Antibody substitutions against a Eubacteriales head-to-tail adaptor

This site on the head-to-tail adaptor from Eubacteriales mixes two kinds of chemistry. Leucine and aromatic side chains lie among arginines and aspartates, across helices and loops, so an antibody Fv has to cover nonpolar surface without burying charges that lack partners. All structures and outcomes here are computed predictions, untested by experiment.

Target: MAYADYAFYSGTWHGTMPEADFDKWADRASLEIDRVTFDRAADAPDNMSKRLQLCCCALADQLEAWAALDAKTQAGAVASENVDGYSVSWRDGGTPAAMRADRQSVLSGICSDYLTYPENLMYTGVWRP

Starting Fv: VH: QVQLQESGPGLVKPSETLSLTCTVSGFSVGRRNSHWVRQAPGKGLEWLGVILPLDETLYNTPFTSRLTISVDTSKNQFSLKLSSVTAADTAVYYCARMKKSALDHWGQGTLVTVSS VL: EIVLTQSPDFQSVTPKEKVTITCRASQSVNKYLHWYQQKPDQSPKLLIKHATELVSGIPSRFSGSGSGTDFTLTINSLEAEDAATYYCQQTFSGPPTFGQGTKLEIK

Modelled complex:
Amino acid sequence: MAYADYAFYSGTWHGTMPEADFDKWADRASLEIDRVTFDRAADAPDNMSKRLQLCCCALADQLEAWAALDAKTQAGAVASENVDGYSVSWRDGGTPAAMRADRQSVLSGICSDYLTYPENLMYTGVWRP
Amino acid sequence: QVQLQESGPGLVKPSETLSLTCTVSGFSVGRRNSHWVRQAPGKGLEWLGVILPLDETLYNTPFTSRLTISVDTSKNQFSLKLSSVTAADTAVYYCARMKKSALDHWGQGTLVTVSS
Amino acid sequence: EIVLTQSPDFQSVTPKEKVTITCRASQSVNKYLHWYQQKPDQSPKLLIKHATELVSGIPSRFSGSGSGTDFTLTINSLEAEDAATYYCQQTFSGPPTFGQGTKLEIK
Repeated sequence: MAYADYAFYSGTWHGTMPEADFDKWADRASLEIDRVTFDRAADAPDNMSKRLQLCCCALADQLEAWAALDAKTQAGAVASENVDGYSVSWRDGGTPAAMRADRQSVLSGICSDYLTYPENLMYTGVWRP
Repeated sequence: QVQLQESGPGLVKPSETLSLTCTVSGFSVGRRNSHWVRQAPGKGLEWLGVILPLDETLYNTPFTSRLTISVDTSKNQFSLKLSSVTAADTAVYYCARMKKSALDHWGQGTLVTVSS
Repeated sequence: EIVLTQSPDFQSVTPKEKVTITCRASQSVNKYLHWYQQKPDQSPKLLIKHATELVSGIPSRFSGSGSGTDFTLTINSLEAEDAATYYCQQTFSGPPTFGQGTKLEIK
């Protein structure tokens, strides 16, 4: 299922999410790992086990942090419009497509930190959408 | 047990859209890489594209303007549409599953002929 | 794009002999080179993944070797049922490309 379980997340990674939240984000993190490794991670060698667990936890925390930020930003944007009527373009480069590309780049960077040694599981393509 | 089966019209007119569906069992199309590969009569294998987890798609360069791959996870199916076809698109079309970065299961293939 | 060049294009072979097919990549593909067998009117079948790993259910007379740019598929003691076209494929970088194929026929 996911590359890390809650026992690893709380006990080894020292993560702070409740178990239900971690289970959700760990599944999403595991799909991201499978995507960026072109499915190499699914049966990775044993010497990559801990790297995959760490990567899963790092991705899960990042995804949760973005979800929390998005909730605050949406509330803040509404409050900003109500108070001053000021146009909310206080975020630079704020198209949904640009934000998604930026976040995908961050997730790929996290994966590269964990999944290039001792075995390089990362896929590199030149035709990215 | 993993199985893939291509389906769709075997004859398509030039300039029209080729449309195929791959029905999958034994794995979830949403959790594995699902590929389309074709083979012109008497020729080698040509990779067309893939749909990845989280509905991300990658297409081979010559096809980026004409090819769409999509997924229906509720039916465990993924589909191919190739627009503006010519006789050069006549081929056997295969769907395939990737595991460990290799195509370990293939459909039986379906011949699509592009002809007036 | 990484070009895979197979050699030979065609070979007529005698049963029980050793057959060697090569695949050369235009740049390193590490170990992410796979071999497929395609019999007439059939789908390709994965034989070897990651250059050297024999797939479960494939006869042990098949083996693979190499890394980087130079790869070899070997059939020890060829059998009549091995008459097929063999393809290499890389999945290391860029579009996953195939070699042009090597056709084996039995004498």

Numbering is sequential along each chain. Binder residues are marked VH or VL, and all others belong to the target.

The first variant changes VH methionine 98 to tyrosine in CDR-H3 and VL tyrosine 32 to aspartate in CDR-L1. The old residues rest against target Phe38 and Arg40, respectively. Benchmarked against the starting design, it ranks far lower for predicted binding. No reliable pose emerges. Crowding at Phe38 or lost packing on Arg40 could be responsible, and both substitutions are dropped.

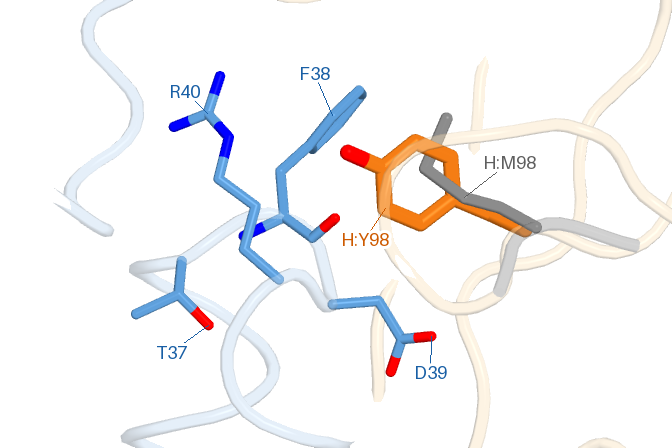
VH methionine 98 to tyrosine, overlaid on the earlier pose, with the old side chain gray, the new one orange and target Thr37 through Arg40 blue. Here and below, any dashes link polar atoms that lie close in one sampled model; only those that persist from model to model count as bonds in the text.

Next is VL proline 96 to leucine in CDR-L3, where proline touches target Phe38 and Trp127. In silico, this should lower affinity relative to the starting design. The leucine cannot be placed with confidence, so contacts offer no explanation, and the starting design stays.

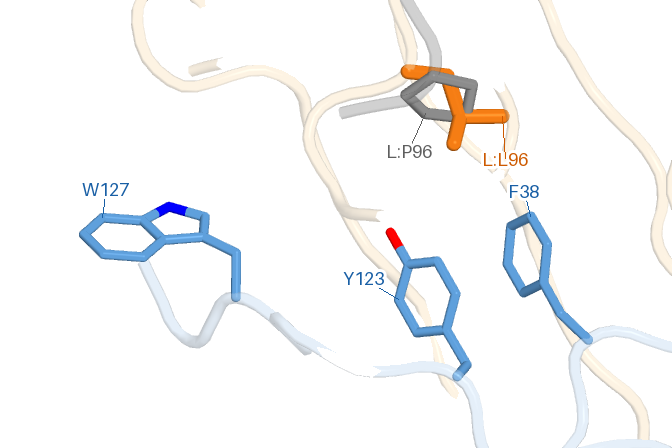
VL proline 96 to leucine, near target Phe38, Tyr123 and Trp127.

VH proline 53 to valine alters a CDR-H2 residue lying on target Leu31. This variant is predicted to associate far less readily than the starting design, which is retained. Its pose is uncertain. Proline restricts the backbone, and the loop may need that restraint in this sequence context.

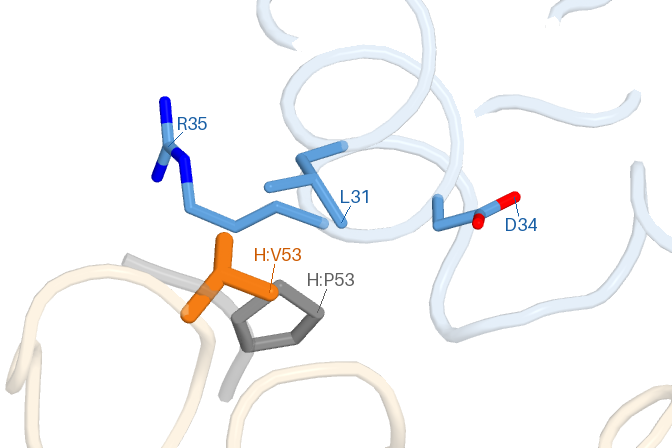
VH proline 53 to valine, overlaid on the earlier pose beside target Leu31, Asp34 and Arg35.

Another variant pairs VH asparagine 33 to histidine in CDR-H1 with VH lysine 99 to tyrosine in CDR-H3. The asparagine grazes target Phe38 and Asp39, and the lysine grazes Asp39. The bottom line is improved predicted binding, making this the best design so far. VH His33 packs against Phe38 and Asp39, while VH Tyr99 only brushes Asp39 and Ala42. VH Lys100 gains contact with Ala42, though losses include the salt bridge from VH Arg32 to Asp39. The histidine ring plausibly fills the space better, but neither substitution is isolated.

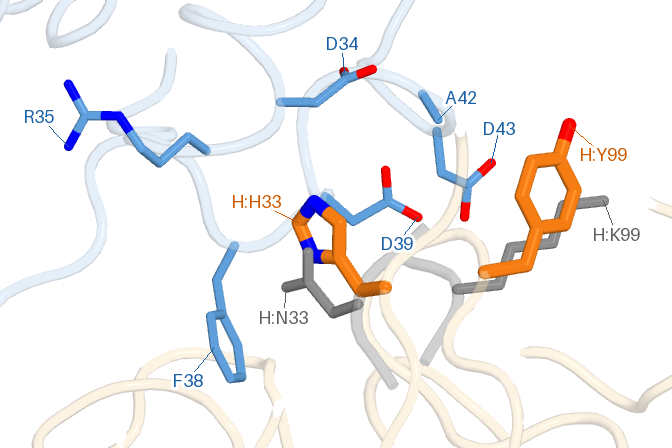
VH asparagine 33 to histidine and VH lysine 99 to tyrosine, with target Phe38, Asp39 and Ala42.

On that background, VH proline 53 to valine and VL proline 96 to leucine are made together. The VH proline touches target Leu31, and the VL proline touches Phe38 and Trp127. The pair appears beneficial to predicted binding and is carried forward. VH Val53 spans Leu31, Asp34 and Arg35, while VL Leu96 keeps Phe38 but leaves Trp127. VH His33 gains a hydrogen bond to the Asp34 backbone, and VH Leu54 reaches Glu32, suggesting a closer fit along the helix. Each substitution alone hurts the starting design, so their value seems to depend on each other, on the new VH 33 and 99 residues, or on both.

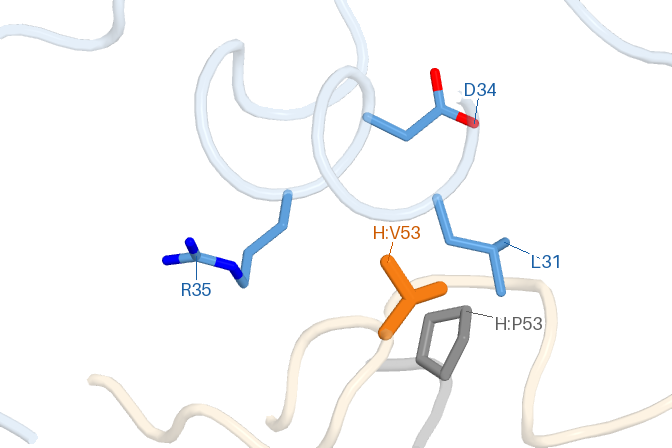
VH proline 53 to valine, with target Leu31, Asp34 and Arg35.

VL glutamate 53 to aspartate shortens a CDR-L2 acid that sits near target Asp43. Compared with the best design so far, it ranks about equally for predicted binding and is not kept. The like charges remain close, so any repulsion probably persists.

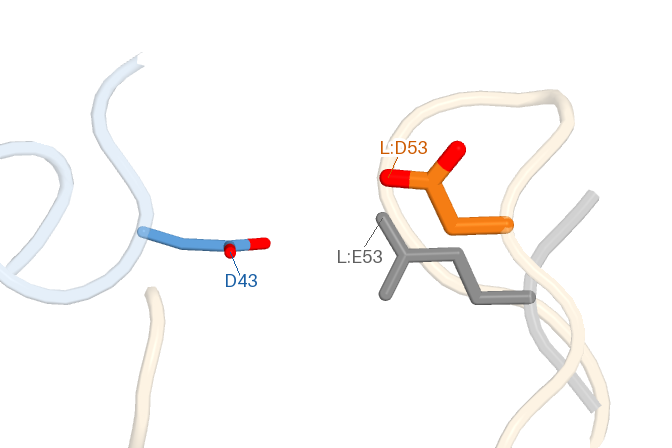
VL glutamate 53 to aspartate, beside target Asp43.

VH arginine 31 to histidine replaces the CDR-H1 residue that forms a salt bridge with target Asp27. By computation, this should lower affinity, and arginine stays. The histidine makes no stable target contact, probably because it is shorter and mostly uncharged.

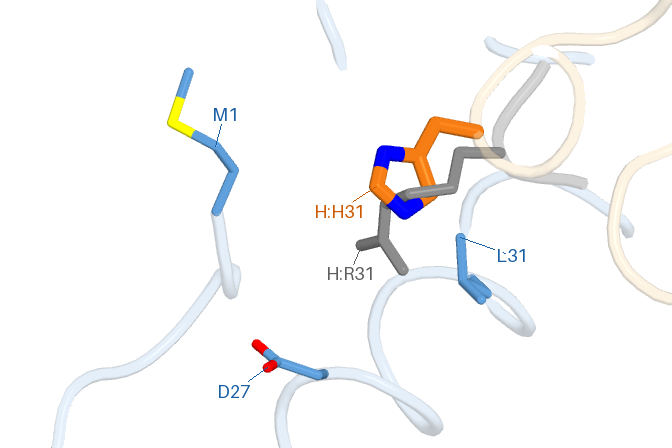
VH arginine 31 to histidine, with target Met1, Asp27 and Leu31.

VH leucine 52 to tyrosine changes a CDR-H2 residue nestled against target Arg35 and Phe38. The variant is expected to associate far less readily than the best design so far and is discarded. Tyrosine keeps both contacts and adds Tyr123, and VH Lys100 gains a salt bridge to Asp43. These gains do not explain the result, though the larger ring may strain the fit.

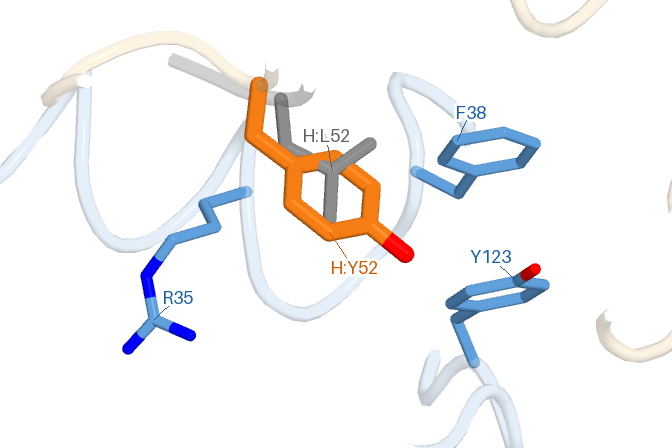
VH leucine 52 to tyrosine, among target Arg35, Phe38 and Tyr123.

VL glycine 94 to aspartate adds a side chain in CDR-L3, where glycine's backbone hydrogen-bonds to target Tyr123. The net result is better predicted binding, and this becomes the best design so far. VL Asp94 keeps the bond and packs against Tyr123 and Gly125. VH Leu58 also meets Gly125, and VL Thr91 regains Phe38. No salt bridge to the aspartate appears, so added packing is the likelier reason.

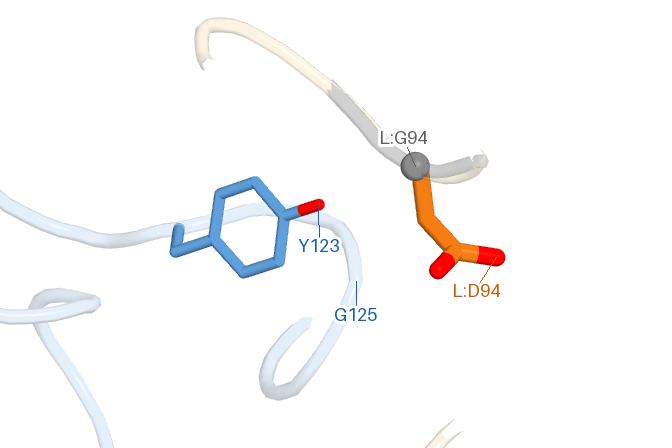
VL glycine 94 to aspartate, beside target Tyr123 and Gly125.

The next variant combines VH valine 53 to asparagine with VL leucine 96 to valine. The old VH residue covers target Leu31, Asp34 and Arg35, and the old VL residue touches Phe38. The pair appears strongly detrimental to modelled binding and is dropped. The Fv shifts: VH Asn53 hydrogen-bonds to target Arg51 and touches Tyr114, while VL Val96 meets Tyr117. A polar amide at Leu31 or a shorter reach toward Phe38 could undermine the previous pose.

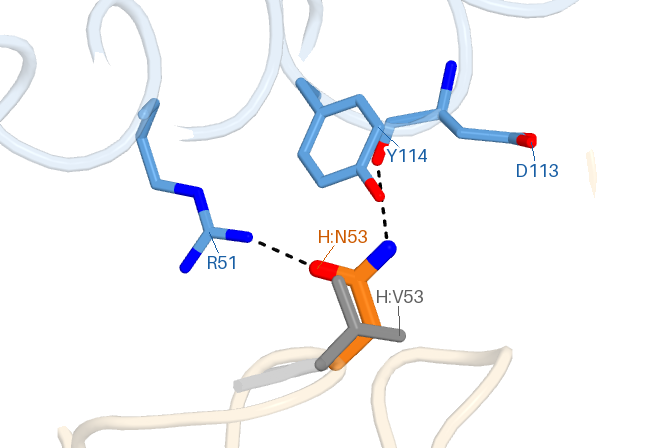
VH valine 53 to asparagine, with the earlier binder overlaid on the variant's pose near target Arg51, Asp113 and Tyr114.

VH lysine 100 to tryptophan in CDR-H3 comes with VL tyrosine 32 to glutamine. The lysine lies against target Ala42 and Asp43 and hydrogen-bonds through its backbone to Asp39, while the tyrosine covers Arg40. Set against the best design so far, the variant ranks far lower for predicted binding and is not kept. No dependable pose is found. The bulky indole may not fit, or Arg40 may need its aromatic partner.

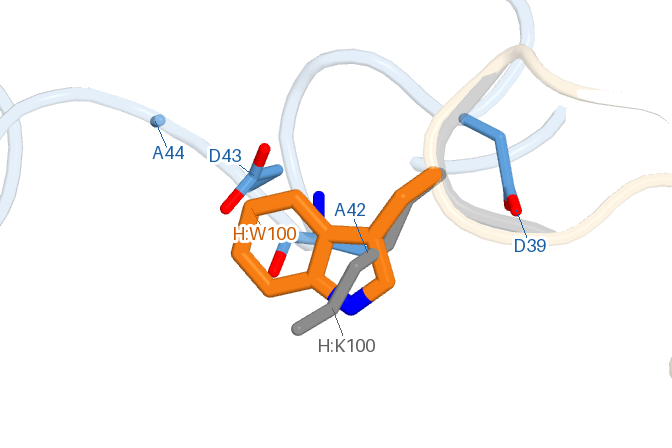
VH lysine 100 to tryptophan, overlaid on the earlier pose near target Asp39, Ala42 and Asp43.

VH leucine 58 to tyrosine in CDR-H2 accompanies VL serine 93 to tyrosine in CDR-L3. The leucine rests on target Gly125, and the serine skims Tyr123 and Thr124. In silico, the pair should reduce affinity, so neither is retained. VH Tyr58 has no consistent contact, and VL Tyr93 only brushes Tyr123 through Gly125. Phe38 loses VL Thr91 but gains VH His35 and VH Val50. The rings seem to add bulk without packing well themselves.

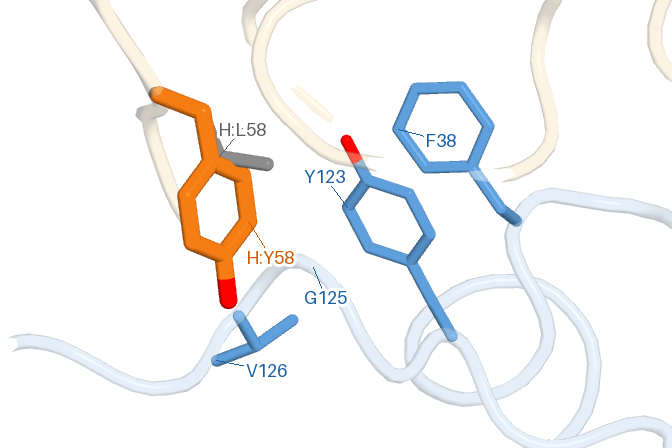
VH leucine 58 to tyrosine, with target Phe38, Tyr123, Gly125 and Val126.

VH leucine 52 to tryptophan is paired with VH serine 101 to tyrosine in CDR-H3. The leucine contacts target Arg35 and Phe38, and the serine hydrogen-bonds to the backbone of Phe38 and Arg40. This variant is predicted to associate much less readily than the best design so far and is set aside. Its pose is unresolved, but either ring could overcrowd the space around Phe38.

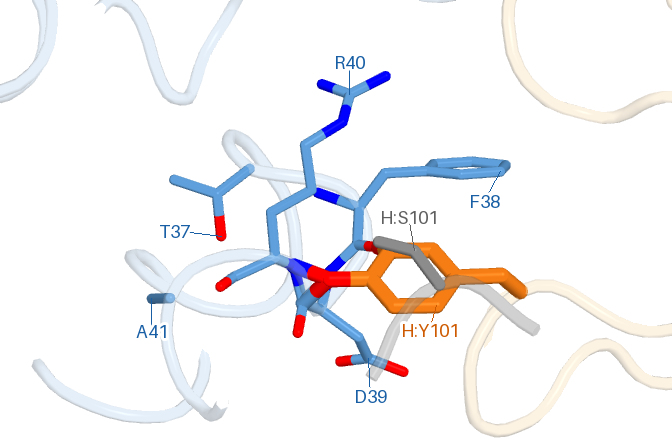
VH serine 101 to tyrosine, beside target Thr37 through Ala41.

VH leucine 52 to asparagine is combined with VH tyrosine 99 to alanine. The leucine sits against target Arg35 and Phe38, while the tyrosine scarcely reaches Asp39. The bottom line is far poorer predicted binding, and neither is kept. There is no trustworthy pose. Lost nonpolar packing at VH 52 is a plausible cause, although the alanine may contribute.

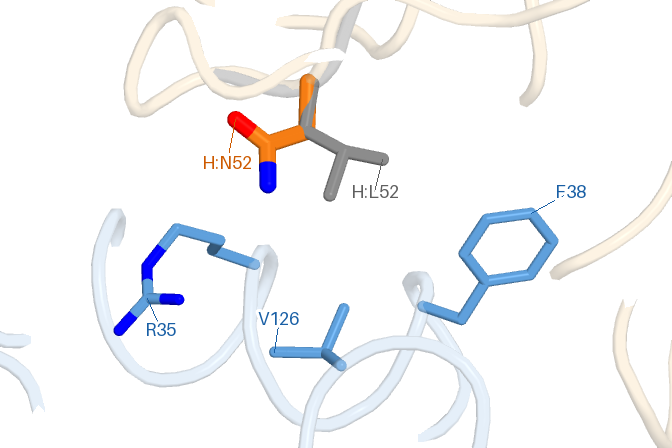
VH leucine 52 to asparagine, overlaid on the earlier pose near target Arg35, Phe38 and Val126.

The best design overall carries VH His33, VH Val53, VH Tyr99, VL Asp94 and VL Leu96. It ranks far above the start for predicted binding, with a confidently modelled interface.

Final Fv: VH: QVQLQESGPGLVKPSETLSLTCTVSGFSVGRRHSHWVRQAPGKGLEWLGVILVLDETLYNTPFTSRLTISVDTSKNQFSLKLSSVTAADTAVYYCARMYKSALDHWGQGTLVTVSS VL: EIVLTQSPDFQSVTPKEKVTITCRASQSVNKYLHWYQQKPDQSPKLLIKHATELVSGIPSRFSGSGSGTDFTLTINSLEAEDAATYYCQQTFSDPLTFGQGTKLEIK

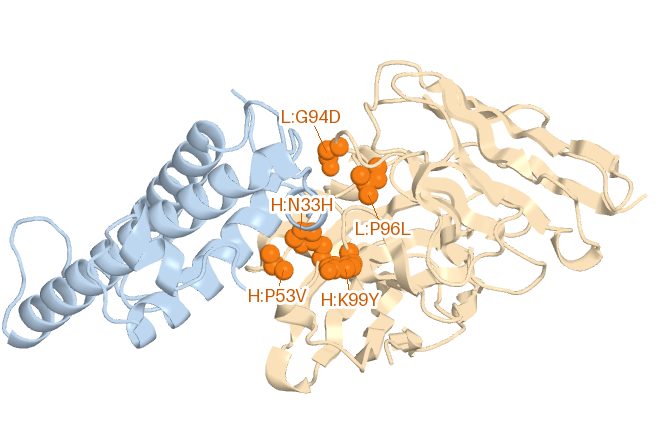
The final complex, with the target pale blue, the binder pale orange and side chains that differ from the start as orange spheres.

The predictions favor a binder that surrounds target Phe38 with moderately sized, largely nonpolar side chains: VH His33, VH Leu52, VH Met98, VL Thr91 and VL Leu96. Along the helix, they favor aliphatic VH Val53 and VH Leu54 over Leu31, flanked by salt bridges from VH Arg31 to Asp27 and VH Glu56 to Arg35. VH Val53 and VL Leu96 are supported only as a pair, alongside VH His33 and VH Tyr99. Around Asp39 and Arg40, the favored design keeps hydrogen bonds from VH Lys100 and the small VH Ser101, with aromatic VL Tyr32 against the arginine. A short side chain, VL Asp94, packs on the Tyr123 loop.

The predictions argue most directly against tyrosine at VH 52 and against giving up the salt bridge at VH 31. Paired substitutions also caution against large rings at VH 52, 58, 98, 100 and 101 or VL 93, asparagine at VH 52 or 53, and removing the ring at VL 32. They favor side chains that fit the available space, since extra contacts alone do not ensure better predicted binding.